The starting design is a 72-residue minibinder, a small helical protein set against the protein-export chaperone SecB from Limosilactobacillus. The target chain shown may be one domain of the full protein. SecB is known for keeping newly made proteins in a state fit for export.

Target sequence: MVSLNFLGYRVLNFKYERKLDKNIKQGEKIQLEPRIGIHVSYNETTKIATVKMSLDKLEKLPFDLKVMIEGKFEFMYSTDKIPENYMDLLRSNAAAILFPYLRSTVSQLTLLSGEYSPLVLPTIDVRTLMNSKN
Starting binder sequence: SEPEKAYEEMKAKLLALAEAGATPKEVANEALRLLFEYAEKLGAGMDEEVENYRYQFLYYSNELMEKVLENQ

A model of the two together, with the target as the first chain:
């Protein structure tokens, strides 16, 4: 038997920087291909998983964004040894829970620009994040 | 199938919680509880159908969380 509880999140990095001489033509639609990073560590003594999720790269826009959030989760298991697949469990579940918060943070940051509509990150298949080893 | 029925029940439970006015954190924690219960009962891992429905529910939870966040 295992369980995972979401304890909350916080923003660790929050930056918007307008690029010089870069503009998007009025009415032009840009298909976003965001690069999302996820890092998980687990403390077996405290039973706390620390999960950092970041917008690592977003191109084709007239501004640079850097956003990193950190979520805390309590991971409990009743077996004598930690389950072999625990890191995959942590990564997949944490990504699904944290990504909406990352998306909201990115939208709010770009809304503050005063220039463009809020940027909404597209929904991602959690499986694509599982292939990231960072 | 058994994985499909479990998936539909999990969606219904999570949606009902969200519609009852649960916070994003409460919705997140119910989704996690349902996922771990599903994995324990159905033995997530080598069975492709079980894994596919697990990921579909993760995707659904992500979408529902977004809607709950927008309504704050």
């Amino acid at each position: 038997m295992v369980s995972l509880n979401f304890l909350g999140y916080r923003v660790l990095n929050f930056k918007y920087e307008r690029k010089l001489d870069k503009n998007i033509k009025q009415g032009e639609k840009i298909q976003l291909e965001p690069r999302i990073g996820i890092h998980v560590s687990y403390n077996e003594t405290t039973k706390i998983a620390t999960v950092k999720m970041s917008l690592d790269k977003l191109e084709k826009l007239p501004f640079d964004l850097k956003v990193m959030i950190e979520g805390k989760f309590e991971f409990m298991y009743s077996t004598d040894k930690i389950p072999e697949n625990y890191m995959d469990l942590l990564r997949s579940n944490a990504a699904a829970i944290l990504f909406p918060y990352l998306r909201s943070t990115v939208s709010q940051l770009t809304l503050l620009s005063g220039e463009y509509s809020p940027l909404v990150l597209p929904t991602i298949d959690v499986r694509t994040l599982m292939n990231s080893k960072n | 199938s058994e994985p499909e029925k479990a998936y539909e029940e999990m969606k219904a439970k999570l949606l009902a919680l969200a519609e009852a006015g649960a916070t994003p954190k409460e919705v997140a924690n119910e989704a996690l509880r349902l996922l771990f219960e599903y994995a324990e009962k159905l033995g997530a891992g080598m069975d492709e159908e079980v894994e596919n429905y697990r990921y579909q529910f993760l995707y659904y939870s992500n979408e529902l969380m977004e809607k709950v966040l927008e309504n704050q």

Both the structures and the effects on binding described here come from a prediction model; none has been measured in a laboratory.

In the starting pose, the binder meets the target through its helices 2 and 3, while helix 1 makes no steady contact. Helix 2 lies against the target's first strand and nearby helical residues. There, K25 packs on F6 and L7 and hydrogen-bonds to the backbone of L7, N29 hydrogen-bonds to the backbone of F6, and L32 and F36 bury themselves among L4, N93 and their neighbors. Helix 3 covers the target's helical surface. R54 hydrogen-bonds to S92, N52 hydrogen-bonds to R127, L58 packs on N93 and A96, and M65 and L69 pack on P100 and Y101. E66 forms a salt bridge with R103. The site is thus mostly greasy, with polar groups and positive charges at certain points. Each mutant below is built on the running best, which is replaced only when a mutant is predicted to bind better.

The first mutant carries K25->W, near the start of helix 2. The edit is predicted to be strongly deleterious, and the starting design remains the running best. K25 packs on the target's F6 and L7 and hydrogen-bonds to the backbone of L7. W25 still packs on both residues but loses the hydrogen bond, and a new contact between the binder's L32 and F6 does not make up for it. The likely reason is that tryptophan keeps the greasy contact but has neither lysine's charge nor its flexible reach.

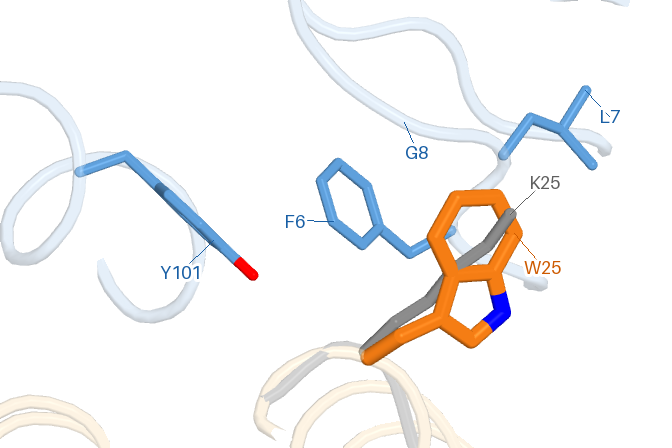
K25->W on the binder beside target residues F6, L7, G8 and Y101, with the old side chain gray, the new one orange and the target's residues blue. These views use one predicted model apiece and draw its polar contacts as dashes; the discussion ignores those that don't recur across predictions.

The next mutant carries L69->V, close to the end of helix 3. Predicted affinity is lower. L69 packs on the target's P100 and Y101, whereas V69 reaches only Y101. Valine is just as greasy but smaller, so the loss probably reflects reduced coverage of this patch. The running best is unchanged.

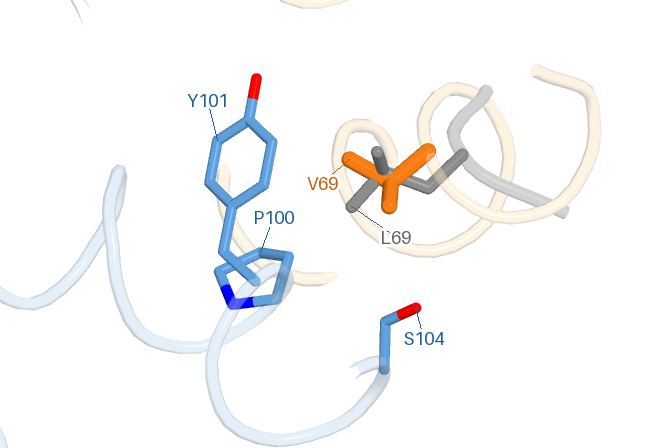
L69->V on the binder, with target residues P100, Y101 and S104.

In the N62->D mutant, a neutral polar side chain in helix 3 becomes an acidic one. The calculation disfavors the edit. N62 packs on the target's F99 and P100 and hydrogen-bonds to R103; D62 gives up that packing and forms a salt bridge with R103 instead. An added salt bridge might look like a gain, but the negative charge probably sits poorly beside so greasy a surface.

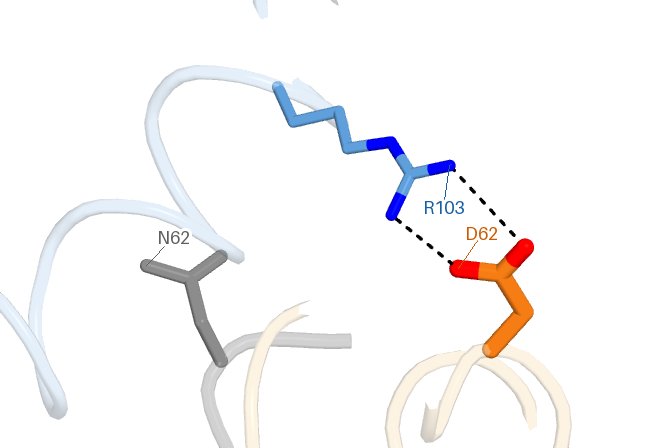
N62->D with target residue R103, the old binder laid onto the new pose.

Position 69 is edited again, this time with L69->W. The mutant is predicted to be far worse than the running best. The original leucine covers P100 and Y101 on the target; W69 keeps Y101, drops P100 and touches S104. The binder's M65 also gains a contact with I97, without rescuing the prediction. Tryptophan is probably too large here, just as valine appears too small, which leaves leucine as the best fit of the three.

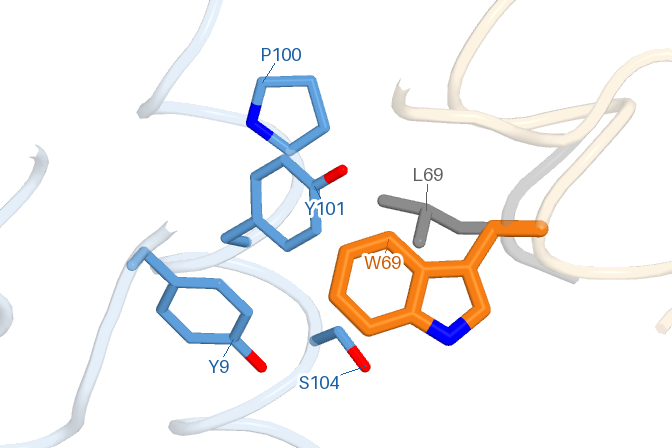
L69->W on the binder, with target residues Y9, P100, Y101 and S104.

The F36->I mutant swaps an aromatic side chain in the middle of helix 2 for a branched aliphatic one. The edit is predicted to be about neutral, so it is not carried forward. F36 packs on the target's V2, S3, L4, L89 and N93, while I36 keeps only V2 and L89. Fewer contacts with no clear penalty suggest that this pocket mainly asks for a greasy side chain and does not depend on an aromatic ring.

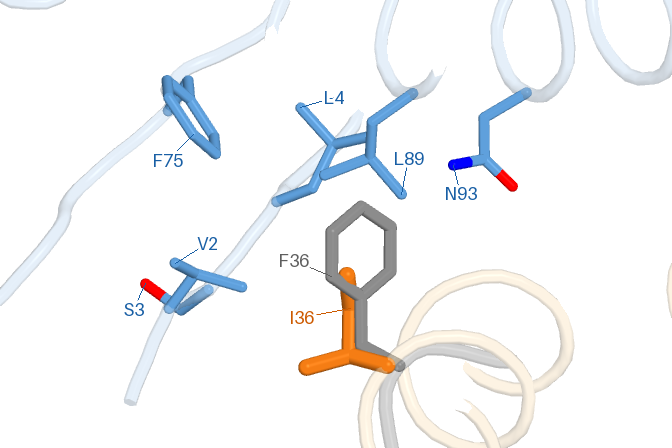
F36->I on the binder, with target residues V2, S3, L4, F75, L89 and N93.

The Y7->F mutant removes a hydroxyl group in helix 1, away from the interface. This edit is predicted to be beneficial and becomes the running best. Neither Y7 nor F7 makes a steady contact with the target, so the gain cannot be read from position 7 itself. Changes do appear elsewhere: the binder's F36 now packs on F75, and its E40 hydrogen-bonds to the backbone of M1 and V2. These shifts may accompany the improvement, but the contacts do not show how the edit would cause them.

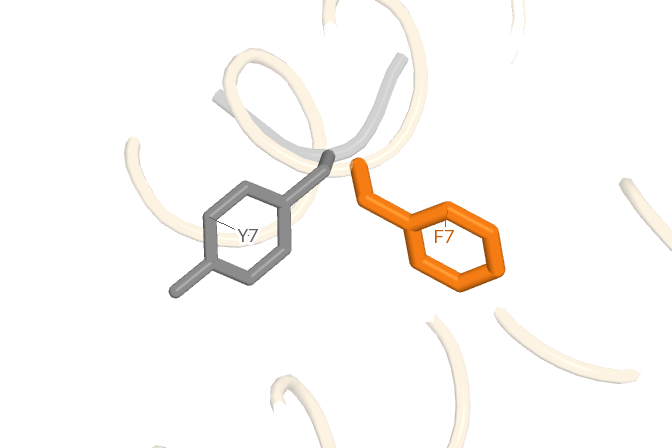
Y7->F in the binder's helix 1, where no target residue is close enough to be drawn.

The A28->F mutant puts a large aromatic ring where helix 2 has a small methyl group. Predicted affinity is far lower. In the running best, A28 packs on the target's I97; with F28, the model can no longer place the complex with confidence, so no new contact can be trusted. The simplest inference is that there is no room for a ring at this position.

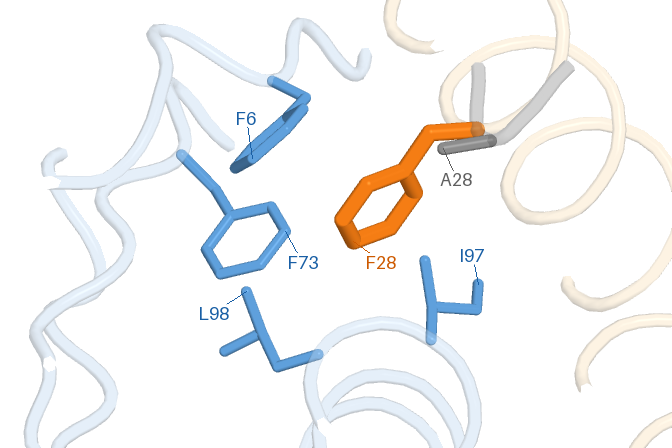
A28->F on the binder, with target residues F6, F73, I97 and L98.

One turn further along helix 2, the N29->F mutant replaces a polar side chain with an aromatic one. The calculation strongly disfavors it. N29 packs on the target's N5 and F6 and hydrogen-bonds to the backbone of F6. F29 cannot form that side-chain hydrogen bond, and the predicted placement becomes unreliable. Phenylalanine is both bulkier and less polar than asparagine, so this mutant alone cannot say which difference matters more.

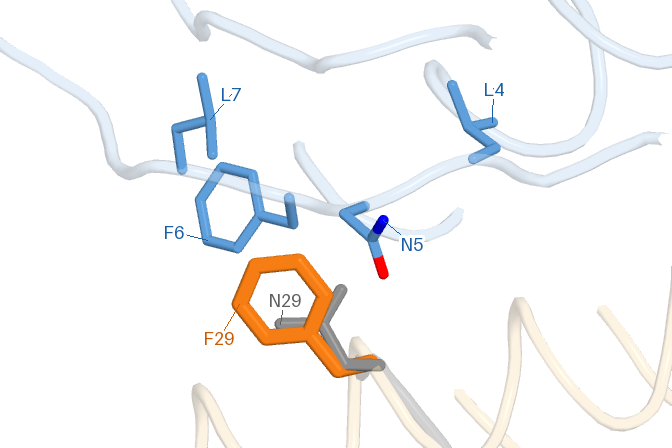
N29->F laid onto the earlier design's pose, with target residues L4, N5, F6 and L7.

In helix 3, the R54->T mutant trades a long, positively charged side chain for a short, neutral one. It is predicted to be strongly deleterious. R54 packs on the target's L89 and hydrogen-bonds to S92 and N93, whereas T54 makes no steady contact. Elsewhere the binder's F36 gains N93 but loses F75, N29 loses N5, and L32 loses F73. Threonine is probably too short to replace what arginine does here.

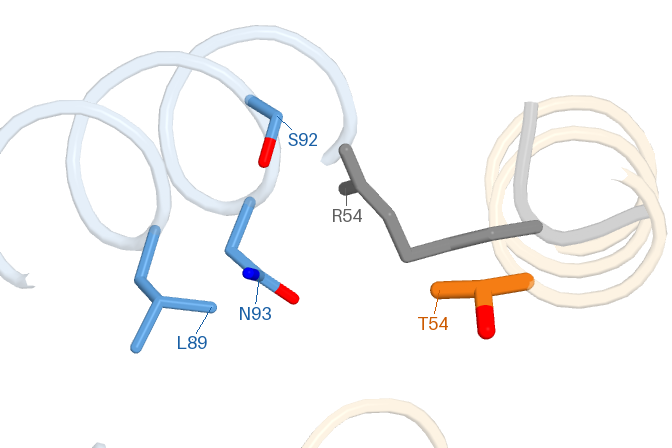
R54->T on the binder, with target residues L89, S92 and N93.

The N29->Y mutant returns to position 29 with a ring that carries a hydroxyl group. Predicted affinity is again far lower than that of the running best. As with phenylalanine, the contacts to N5 and F6 are replaced by a pose the model does not trust. Since tyrosine can hydrogen-bond, lost polarity is not the whole story; its size is the more likely problem.

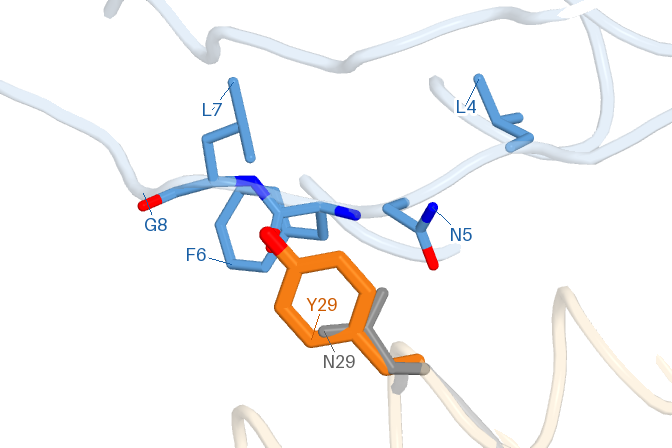
N29->Y laid onto the earlier design's pose, with target residues L4, N5, F6, L7 and G8.

The Y55->L mutant removes an aromatic ring from helix 3. The edit is predicted to be deleterious. Y55 packs on the target's V126 and R127, while L55 holds on to R127 only. Other contacts go too: the binder's E40 loses its hydrogen bonds to the backbone of M1 and V2, and M46 no longer packs on L89, although F36 gains N93. Leucine is greasy enough, so the larger surface of tyrosine is probably what is missed.

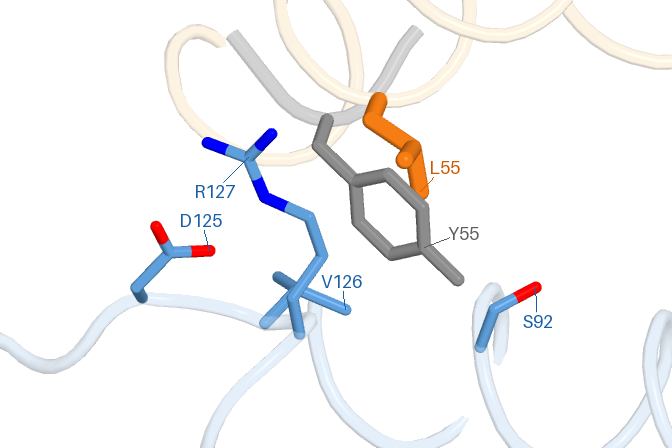
Y55->L on the binder, with target residues S92, D125, V126 and R127.

The A39->M mutant lengthens a small side chain late in helix 2. It is favored by the calculation and becomes the running best, now carrying Y7->F and A39->M. A39 has only a marginal contact with the target's L89, whereas M39 packs firmly against it. The binder's Y55 and L58 both gain S92, and F36 gains S3. Some contacts are given up in exchange: F36 with F75, L32 with F73, and N29 with N5. The plausible reason for the net gain is that a long, flexible, greasy side chain covers L89 better than a methyl group can.

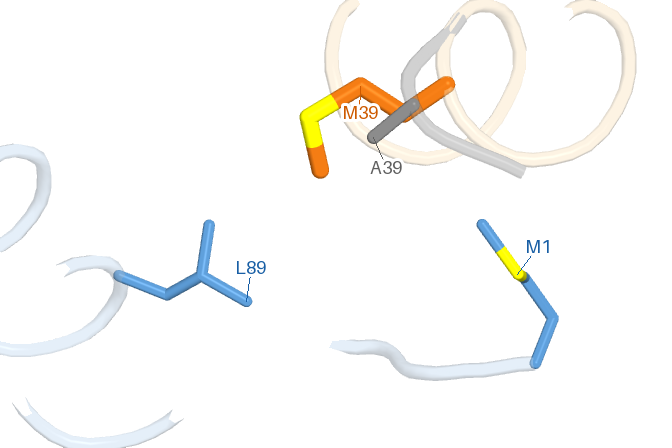
A39->M on the binder, with target residues M1 and L89.

N29->Y is then tried once more, now on the updated running best. The mutant is again predicted to be much worse. N29 still packs on the target's F6 and hydrogen-bonds to its backbone, and tyrosine again leaves the complex without a dependable placement. The same result in two backgrounds strengthens the inference that position 29 has little room for a large ring.

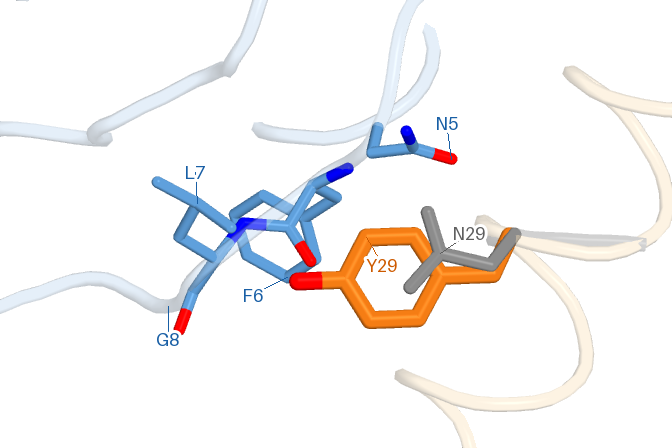
N29->Y laid onto the earlier design's pose, with target residues N5, F6, L7 and G8.

The R54->Q mutant keeps a fairly long polar side chain but removes the positive charge. Predicted affinity drops sharply. R54 hydrogen-bonds to the target's S92, while Q54 only grazes S92 and N93, and the binder's L58 loses its packing on S92. Polarity without arginine's full length and charge seems not to be enough.

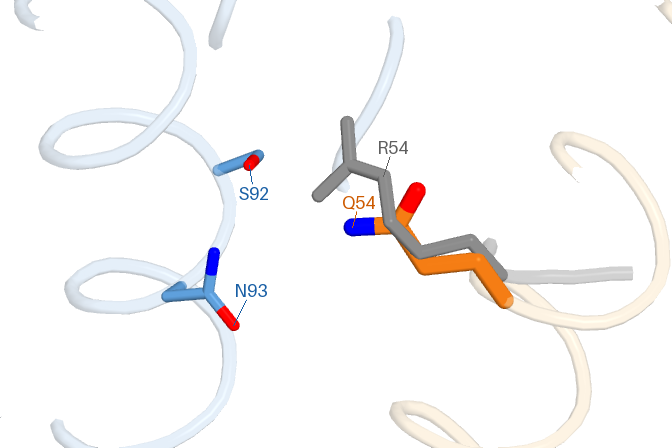
R54->Q on the binder, with target residues S92 and N93.

At the far end of helix 2, the E40->D mutant shortens an acidic side chain while keeping its charge. The change is predicted to be close to neutral, and the running best stands. Both E40 and D40 pack on the target's M1. With charge and contact both preserved, little difference would be expected.

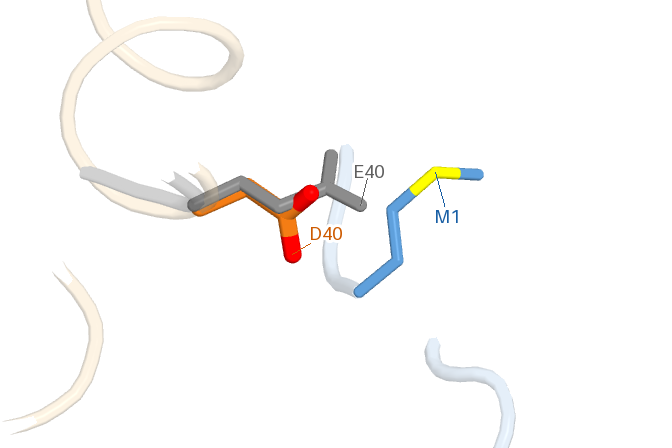
E40->D on the binder, with target residue M1.

The K25->S mutant puts a short polar side chain where the first mutant had a bulky ring. It is predicted to bind less well than the running best. K25's packing on the target's F6 and L7 and its hydrogen bond to the backbone of L7 all disappear, leaving S25 with faint contacts to F6 and Y101. The binder's L32 gains N5 and F73 and N62 gains F99, while Y55 loses S92. Serine is probably too short to do lysine's work. Both edits at this position lose the hydrogen bond to L7, which points to its value.

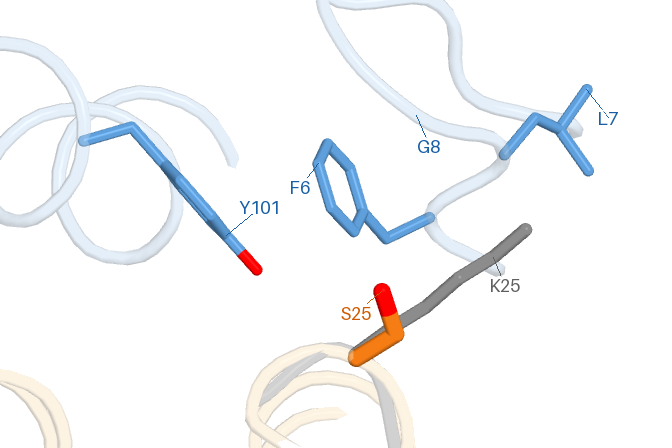
K25->S on the binder, with target residues F6, L7, G8 and Y101.

The R54->N mutant offers a shorter neutral side chain that can still hydrogen-bond. It is nonetheless predicted to be strongly deleterious. N54 does form a hydrogen bond, but to the target's N93 instead of S92. Around it, the binder's Y55 loses S92 and V126, and L58 loses S92. One substitute hydrogen bond evidently does not satisfy the model; the shared feature of threonine, glutamine and asparagine here is that each is shorter than arginine and uncharged.

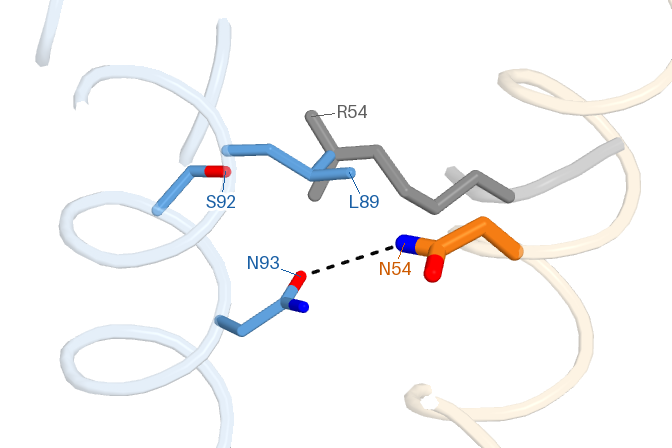
R54->N on the binder, with target residues L89, S92 and N93.

The N29->Q mutant makes the mildest change yet at position 29, keeping the same amide group on a side chain one carbon longer. Even so, the calculation places it far below the running best. N29's packing on the target's F6 and its hydrogen bond to that residue's backbone give way to a pose without confidence. Because glutamine is polar and not aromatic, the result suggests that side-chain length matters here as well as chemistry.

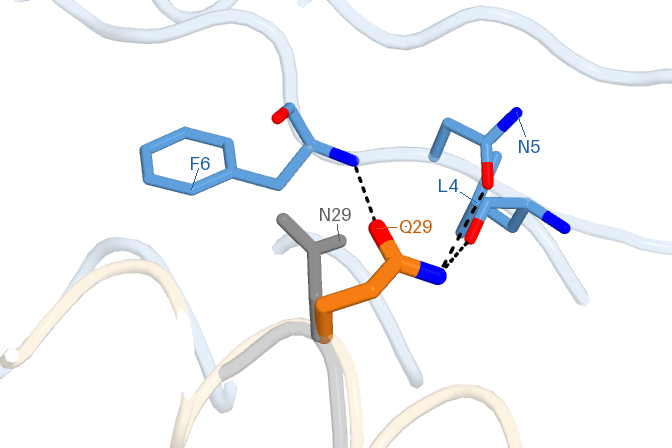
N29->Q on the binder, with target residues L4, N5 and F6.

The N62->S mutant places a small, neutral polar side chain in helix 3. The edit is predicted to be beneficial and joins the running best. In the current pose, N62 hydrogen-bonds to the backbone of the target's A96 and packs on P100. S62 keeps that hydrogen bond and exchanges P100 for packing on A96. The binder's P24 also gains Y101, and Y55 gains M130. A compact side chain that stays polar without bringing a charge may suit this spot, which also fits the poorer prediction for aspartate.

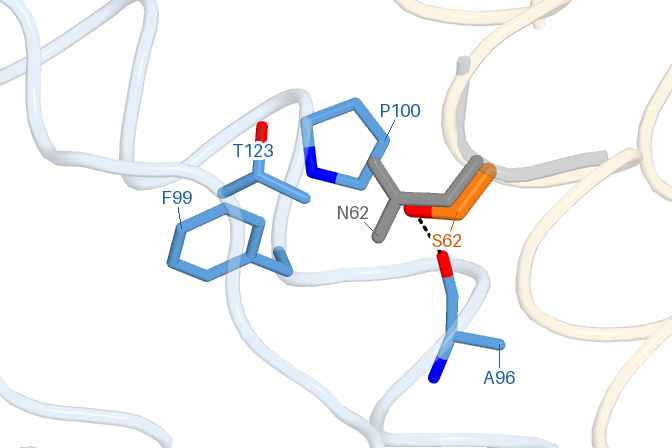
N62->S on the binder, with target residues A96, F99, P100 and T123.

The overall best design therefore carries Y7->F, A39->M and N62->S, and together these edits are predicted to bind far better than the starting design.

Final binder sequence: SEPEKAFEEMKAKLLALAEAGATPKEVANEALRLLFEYMEKLGAGMDEEVENYRYQFLYYSSELMEKVLENQ

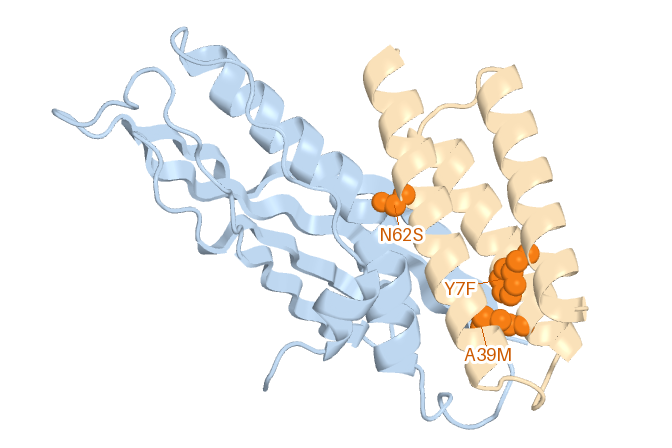
The whole final complex, with the target in pale blue, the binder in pale orange and the side chains that differ from the start shown as orange spheres.

For this target, the predictions favor a binder whose helix 2 runs along the first strand and whose helix 3 covers the helical surface from S92 to Y101. On helix 2, position 25 favors lysine, which combines packing on F6 and L7 with a hydrogen bond to the backbone of L7. Position 28 favors a small residue over a large ring, and position 29 favors asparagine, since larger aromatic side chains and even glutamine undo the predicted pose. Position 36 needs a greasy side chain but tolerates either phenylalanine or isoleucine. Position 39 benefits from a methionine that can cover L89, and position 40 accepts either acidic residue beside M1.

On helix 3, arginine at position 54 appears hard to replace, because shorter neutral side chains all fare badly even when one hydrogen-bonds nearby. Position 55 favors the broad surface of tyrosine over leucine. Position 62 favors a small, neutral polar residue and disfavors a negative charge, even one that pairs with R103. Position 69 favors leucine, with valine seemingly too small and tryptophan too large. Helix 1 can matter too, as Y7->F shows, though its contacts offer no explanation. What the predictions warn against most is bulk at positions 28 and 29, loss of the arginine at 54, and the assumption that any new contact will repay the loss of a well-fitted one.